# Shaping a nanobody against a DUF4878 protein

The target is a DUF4878 domain-containing protein from Niveispirillum.

Target sequence: MKMTTMGGRMLAAVSLLALAGCGGEPSEGDMRDALQAQIDQANKMAAAYGATGAKTVLEDFKKVGCAKAEGTAAYACTVTVRMKGPMVDASGTTEMRFAKGEDGWVVVQ

Starting nanobody, numbered sequentially rather than by an antibody scheme: QLQLVESGGGLVQAGGSMRLSCAASRNFDNYSMGWHRQAPGKQRELVAKIFLSTATYADSVKGRFTISRDNTKNTVYLQMNSLKVEDTAVYYCAALNITTMQYYWGQGTQVTVSS

Predicted structure:
Amino acid sequence: MKMTTMGGRMLAAVSLLALAGCGGEPSEGDMRDALQAQIDQANKMAAAYGATGAKTVLEDFKKVGCAKAEGTAAYACTVTVRMKGPMVDASGTTEMRFAKGEDGWVVVQ
Amino acid sequence: QLQLVESGGGLVQAGGSMRLSCAASRNFDNYSMGWHRQAPGKQRELVAKIFLSTATYADSVKGRFTISRDNTKNTVYLQMNSLKVEDTAVYYCAALNITTMQYYWGQGTQVTVSS
């Protein structure tokens, strides 16, 4: 019984799916998307009041860290943000709160 | 709800000065605060804003106007110097909650600059 050795080297396909927010805090992407949704709503509201100049744009967003807010389903997260728009043109580090909603993470108070 | 009430508007001669105040109904530490103006027949435009210790001005008012805030009095000010006829407008206070992105607007105060 002779061996057969001419099989090519087949590396097992490793699933590279990153499991962001698995049972825990929001990812940087989750938080960016939640904040972007709020910015979109703010731009819509400003247009309704006649302030239709340049829109507020999120230029940079970084997650610094999160902690579970005691007694809630929310996470209190320290983030560094850069925003530019009619009412904001600055960057800084601040705390924002995020909770998991039906359609993804949302900014909460 | 944040409520904003502007005061300090009125009639002033060109070259004069005027200070506007915007009283907020509660603490606004988490807000970007600003002044907009709207001249007759024109769109509302940003004049000045302040957020995270950074103040920004429209080019047309740089060097003449100064925005400031007093968080202990829940009040934002616009100091307007070297006023010009083209500064004539209704001036509106605006606030944006940077943690919820909700907007609030005052009802406005008239500034009229006569030549």

All structures and binding outcomes here are computed predictions, not laboratory measurements.

## Trial 1

Would swapping p.Ser32Ile/p.Phe51Trp into the starting binder, our first parent, be an upgrade for binding? No, it is a predicted downgrade, and the parent stays.

Binder Ser32, in CDR1, touches target Met87 and hydrogen-bonds to its backbone, while binder Phe51, in CDR2, has no steady partner. The variant cannot be placed reliably. Isoleucine lacks serine's hydroxyl and may forfeit that bond, but either swap could be responsible.

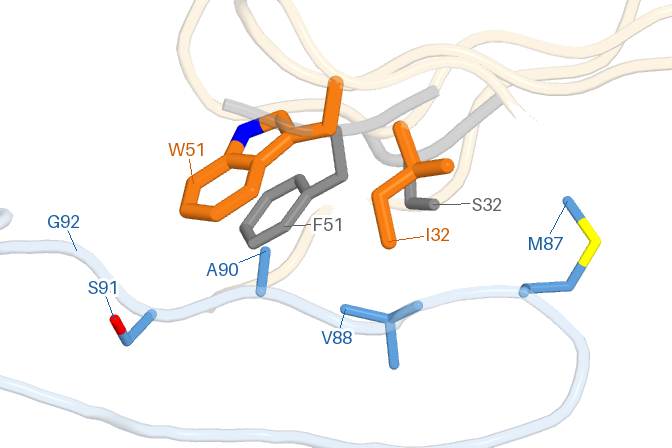
Swaps p.Ser32Ile/p.Phe51Trp, with old side chains in gray, new ones in orange, and target residues including Met87, Val88 and Ala90 in blue. Dashes in these pictures mark polar contacts in a single prediction; only those that persist from model to model count as bonds in the text.

## Trial 2

Which way does p.Phe51Tyr/p.Met101Arg shift affinity? Downward, by prediction, so neither swap is kept.

Binder Met101, in CDR3, rests against the target helix at Gln38, Ile39 and Ala42. Arginine's charge may suit this largely nonpolar patch poorly, though the new pose is uncertain and the hydroxyl added at binder position 51 could also matter.

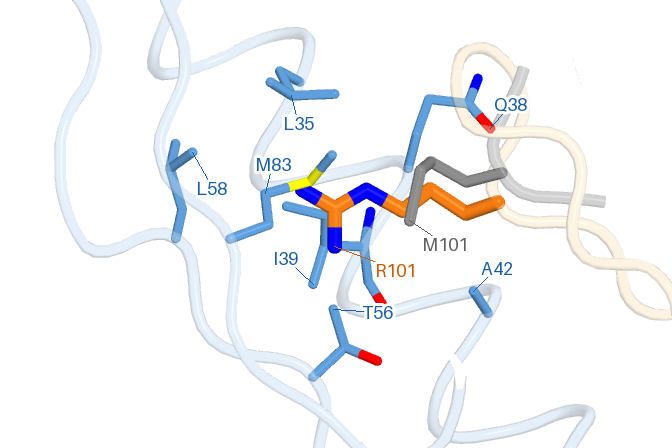
The p.Met101Arg swap overlaid on the parent's pose, near target Gln38, Ile39 and Ala42.

## Trial 3

True or false: relative to the parent, p.Leu96Phe would favor binding? False; it is predicted to disfavor binding and is dropped.

Binder Leu96, in CDR3, makes hydrophobic contact with target Met87. Phenylalanine is also hydrophobic, but larger and more rigid. Without a dependable model of the complex, the cause remains open.

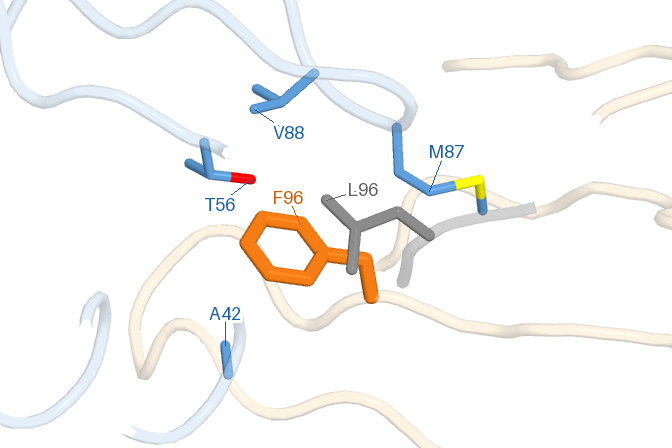
The p.Leu96Phe swap with target Ala42, Thr56, Met87 and Val88.

## Trial 4

In what direction, if any, would p.Phe51Ile/p.Leu96Ala move binding? Predicted binding stays about level, and the parent remains.

Alanine shortens the binder side chain that meets target Met87, and isoleucine replaces a ring with no stable contact. The resulting pose is unclear; both swaps may be tolerated, or their effects may cancel.

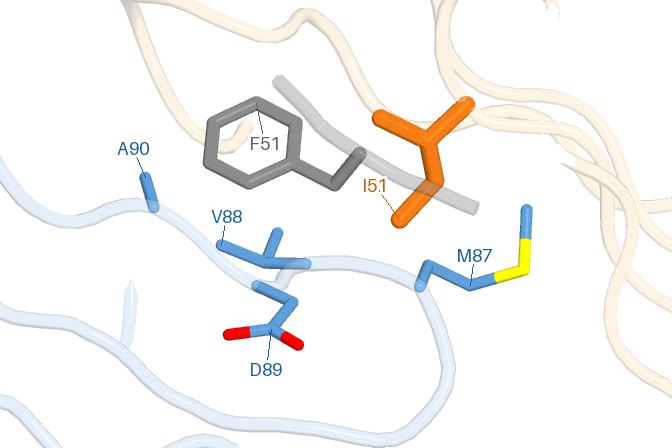
The p.Phe51Ile swap with target Met87 through Ala90.

## Trial 5

Is it true that p.Gly34Phe/p.Tyr103Phe would impair recognition of the target? Yes, modelled recognition suffers, and the pair is discarded.

Binder Gly34, in CDR1, grazes target Met87, and binder Tyr103, in CDR3, contacts target Ala42, Ala46 and Met87. A ring in place of glycine could crowd that methionine, but no trustworthy pose emerges, and losing the tyrosine hydroxyl may contribute.

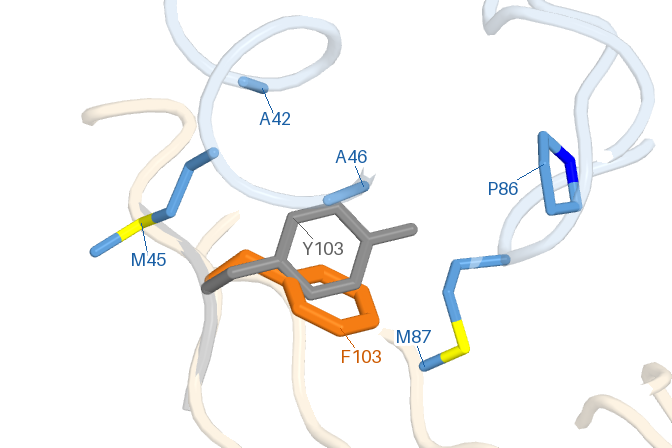
The p.Tyr103Phe swap overlaid on the parent's pose, near target Ala42, Ala46 and Met87.

## Trial 6

Will p.Leu52Glu let the binder engage the target more strongly? Yes, stronger binding is predicted, and this variant becomes the parent.

Neither residue at this CDR2 position holds a steady target contact. Elsewhere, binder Gln43 gains a hydrogen bond to target Thr52, binder Trp105 meets target Ala46, and binder Ala94 eases away from target Met87. Glutamate may suit a solvent-facing site better, but no direct contact explains the gain.

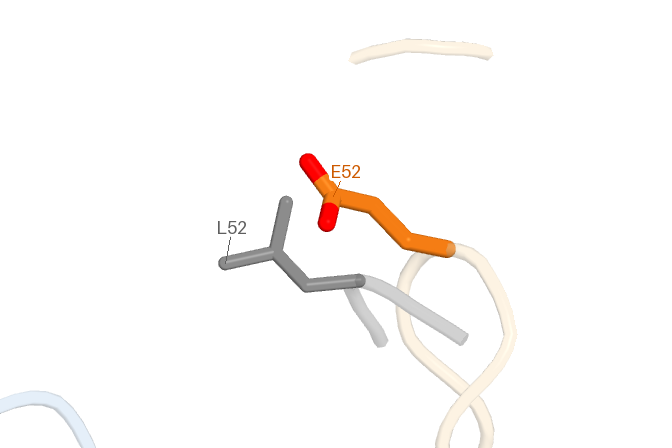
The p.Leu52Glu swap, with the old binder overlaid on the new pose and no target residue near enough to draw.

## Trial 7

Suppose someone swaps in p.Ala94Tyr: is that an upgrade for binding? No, the prediction is more of a wash, so alanine stays.

At the base of CDR3, tyrosine turns a glancing touch on target Met87 into close contact and a hydrogen bond to its backbone. The pose shifts, adding bonds to the backbone of target Pro86 and Val88, while binder Gln43 and Arg44 lose their bonds to target Thr52 and Tyr49. Gains and losses plausibly offset each other.

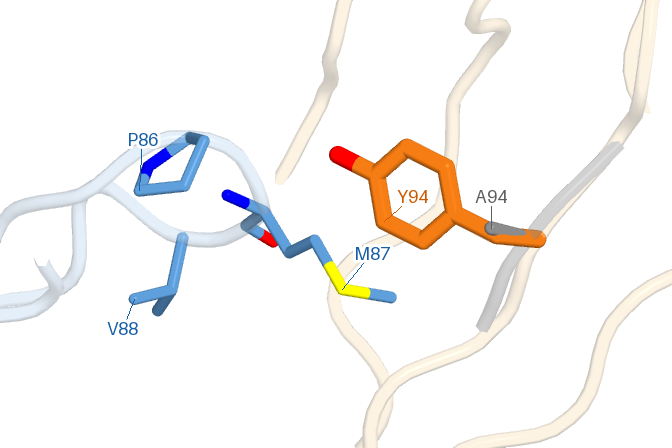
The p.Ala94Tyr swap near target Pro86, Met87 and Val88, with the old binder overlaid on the new pose.

## Trial 8

Which way does p.Ser32Met shift affinity? Sharply downward in the prediction, so serine is retained.

Methionine is longer and has no hydroxyl to offer the backbone of target Met87. The variant's placement is unresolved, but this lone swap suggests that binder position 32 needs a small hydrogen-bonding side chain.

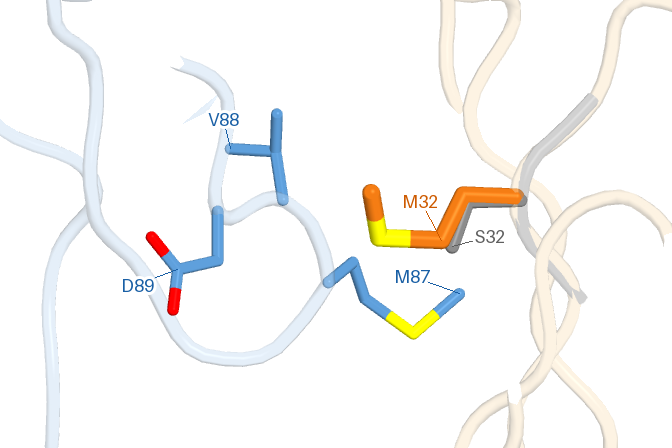
The p.Ser32Met swap overlaid on the parent's pose, near target Met87, Val88 and Asp89.

## Trial 9

True or false: p.Thr99Asn/p.Met101Ala would favor binding over the parent? True, as computed, and both CDR3 swaps carry forward.

Binder Thr99 only brushes target Met96 and Val107, whereas asparagine hydrogen-bonds to Thr94 on a target strand. Binder Ala101 keeps methionine's contact with target Ile39 but gives up Gln38 and Met83. Binder Arg44 also loses its bond to target Tyr49, and binder Trp105 its contact with target Ala46. The new bond may outweigh these losses, though neither swap is tested alone.

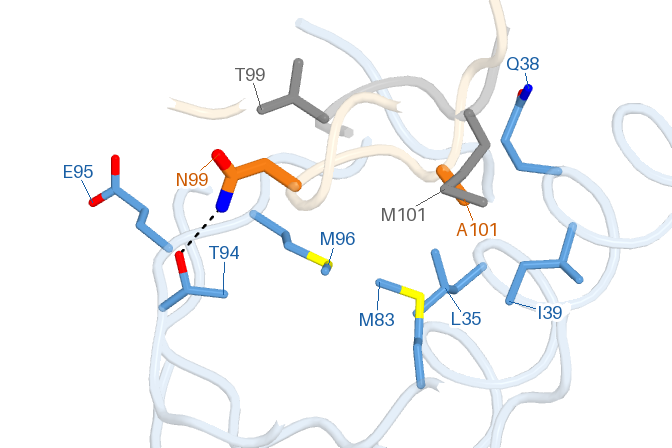
Swaps p.Thr99Asn/p.Met101Ala with target Gln38, Ile39, Met83 and Thr94.

## Trial 10

In what direction, if any, would p.Arg26Ser/p.Asn99Leu move binding? Predicted binding moves downward, and the parent stands.

Binder position 26, in CDR1, has no lasting contact either way. Leucine at 99 cannot make asparagine's hydrogen bond to target Thr94 and merely skims that strand and target Val107, making it the likelier cause.

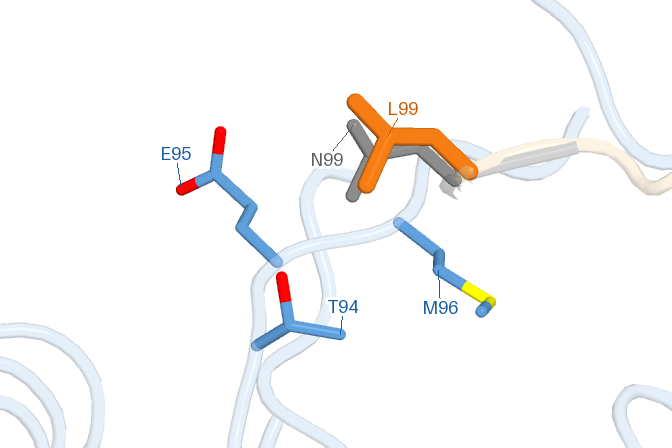
The p.Asn99Leu swap with target Thr94, Glu95 and Met96.

## Trial 11

Is it true that p.Ser32Trp/p.Leu96Tyr would impair recognition? Yes, severely by prediction, and neither swap survives.

In the parent, Ser32 bonds to the backbone of target Met87, and binder Leu96 lies against target Met87 and Val88. Two bulky aromatics might overcrowd this loop, though there is no reliable pose to confirm it.

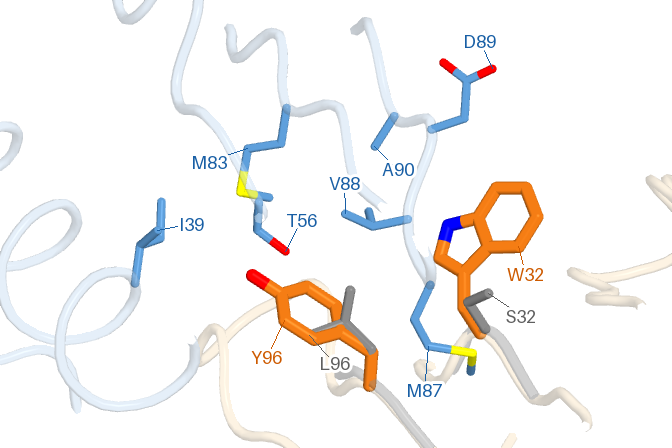
Swaps p.Ser32Trp/p.Leu96Tyr with target Thr56, Met83, Met87 and Val88.

## Trial 12

Will p.Ser32Tyr/p.Lys49Ile let the binder engage more strongly? No, far weaker binding is expected, so the parent is unchanged.

Binder Lys49, in CDR2, lies along target Pro86 and Met87 and hydrogen-bonds to the proline's backbone. Isoleucine's side chain cannot donate that bond, and tyrosine again enlarges binder position 32. Both anchors may fail, although the variant's arrangement is uncertain.

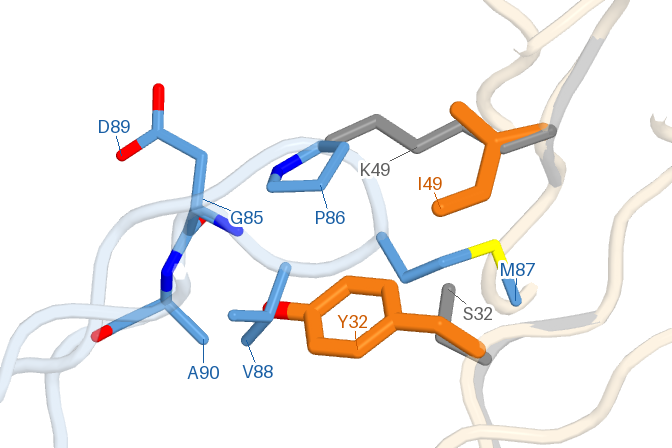
Swaps p.Ser32Tyr/p.Lys49Ile overlaid on the parent's pose, near target Gly85 through Ala90.

## Trial 13

Would swapping in p.Glu52Leu/p.Thr56Ser upgrade binding? No, it is a computed downgrade and is set aside.

Neither CDR2 position steadily touches the target before or after, so contacts offer no explanation. The result fits trial 6's preference for glutamate, though the second swap may share the blame.

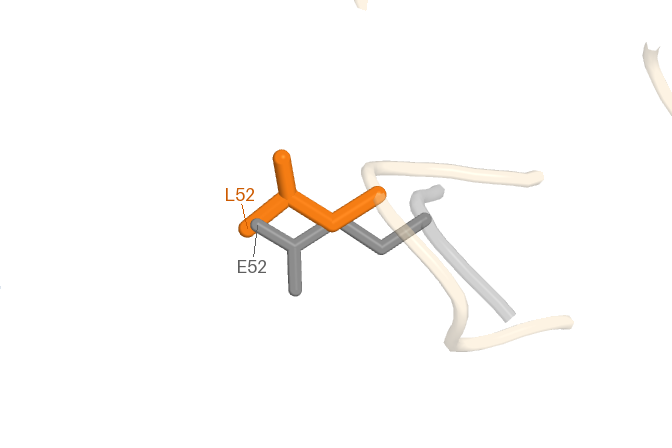
The p.Glu52Leu swap, with no target residue near enough to draw.

## Trial 14

Which way does p.Phe28Ile/p.Leu96Phe shift affinity? Upward; predicted affinity rises, giving a new parent.

Binder Phe96 keeps leucine's contacts with target Met87 and Val88 and also reaches target Thr56 and Met83. Binder Arg44 regains its bond to the backbone of target Tyr49, while CDR1 position 28 has no steady contact in either form. The ring seems to fill a hydrophobic recess, yet it fares worse in trial 3, so any benefit probably depends on p.Phe28Ile or the swaps adopted since.

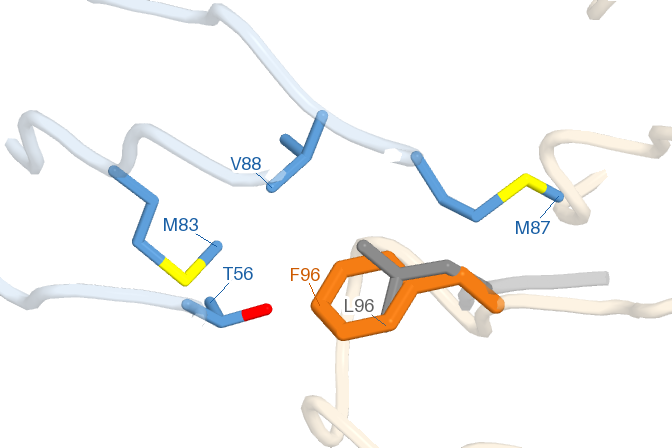
The p.Leu96Phe swap with target Thr56, Met83, Met87 and Val88.

## Trial 15

True or false: relative to the parent, p.Gly34Lys/p.Phe96Leu would favor binding? False; modelled binding falls steeply, and the parent holds.

The binder loses the ring spanning target Thr56, Met83, Met87 and Val88, and lysine may force bulk and charge against that same Met87. The complex is too uncertain to separate these effects.

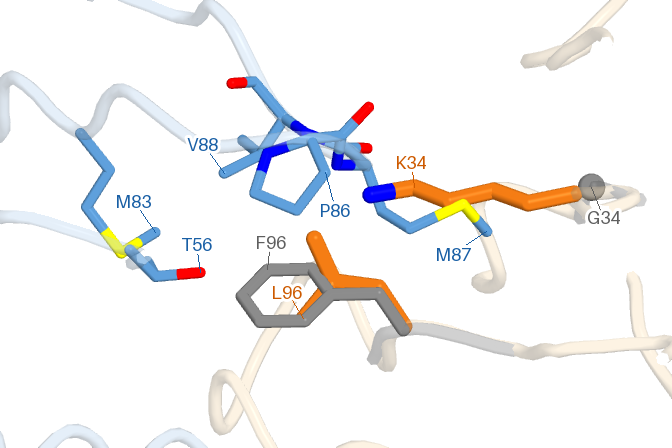
Swaps p.Gly34Lys/p.Phe96Leu overlaid on the parent's pose, near target Thr56, Met83 and Met87.

## Trial 16

In what direction, if any, would p.Tyr103Ala move binding? Strongly upward, by prediction, and the swap joins the parent.

Alanine still contacts target Ala42 and Met87, but the grip on the loop changes. Binder Ser32 gains contact with target Val88, binder His36 moves from target Met87 to Pro86, and binder Lys49 switches its bond from the backbone of target Pro86 to that of Val88. Although binder Arg44 loses its bond to target Tyr49, removing the ring may let the loop settle better.

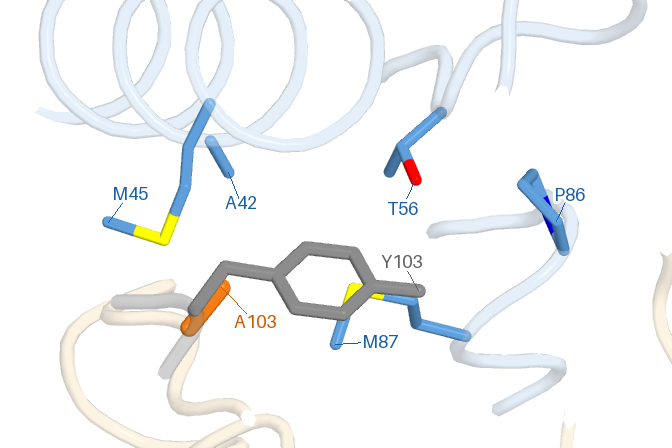
The p.Tyr103Ala swap with target Ala42, Met45, Pro86 and Met87.

## Trial 17

Is it true that p.Ala103Phe would impair recognition? Yes, a large loss is predicted, so alanine remains.

Phenylalanine also touches target Ala42 and Met87, but the contacts gained in trial 16 disappear, and binder His36, Lys49 and Ala94 lean on target Met87. Both aromatics trail alanine, which implicates ring bulk rather than tyrosine's hydroxyl.

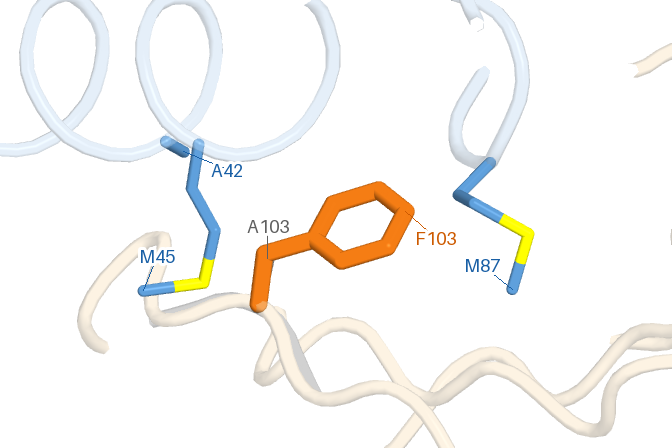
The p.Ala103Phe swap with target Ala42, Met45 and Met87.

## What this target wants

The best design comes from trial 16 and carries p.Phe28Ile/p.Leu52Glu/p.Leu96Phe/p.Thr99Asn/p.Met101Ala/p.Tyr103Ala. It is predicted to bind far better than the start, with a confidently modelled interface.

Final sequence: QLQLVESGGGLVQAGGSMRLSCAASRNIDNYSMGWHRQAPGKQRELVAKIFESTATYADSVKGRFTISRDNTKNTVYLQMNSLKVEDTAVYYCAAFNINTAQAYWGQGTQVTVSS

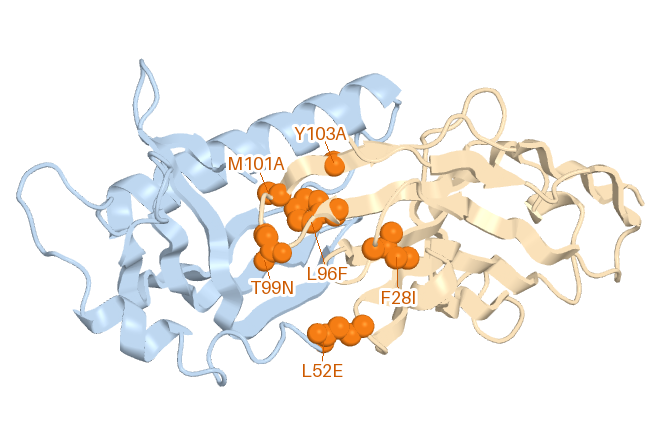
The final complex, with the target in pale blue, the binder in pale orange and side chains changed from the start as orange spheres.

The predictions favor a binder that holds the target's Gly85 to Val88 stretch through both backbone and side chains. On the binder, small polar Ser32 and the amine of Lys49 supply hydrogen bonds, aromatic Phe96 adds hydrophobic contact in this background, and small Ala103 appears to leave room for target Met87.

Around that core, they favor binder Asn99, bonding to target Thr94 and the Glu95 backbone, paired with a small binder Ala101. Binder Glu52 is preferred to leucine despite lacking a steady contact. The framework contributes too, with binder Gln43 bonding to target Thr52, and binder Arg44 and Trp105 resting against target Tyr49.

The predictions disfavor larger side chains at binder position 32 and aromatic rings at 103. Paired swaps also caution, less firmly, against bulk at binder position 34, arginine at 101, and nonpolar replacements at 49 or 99.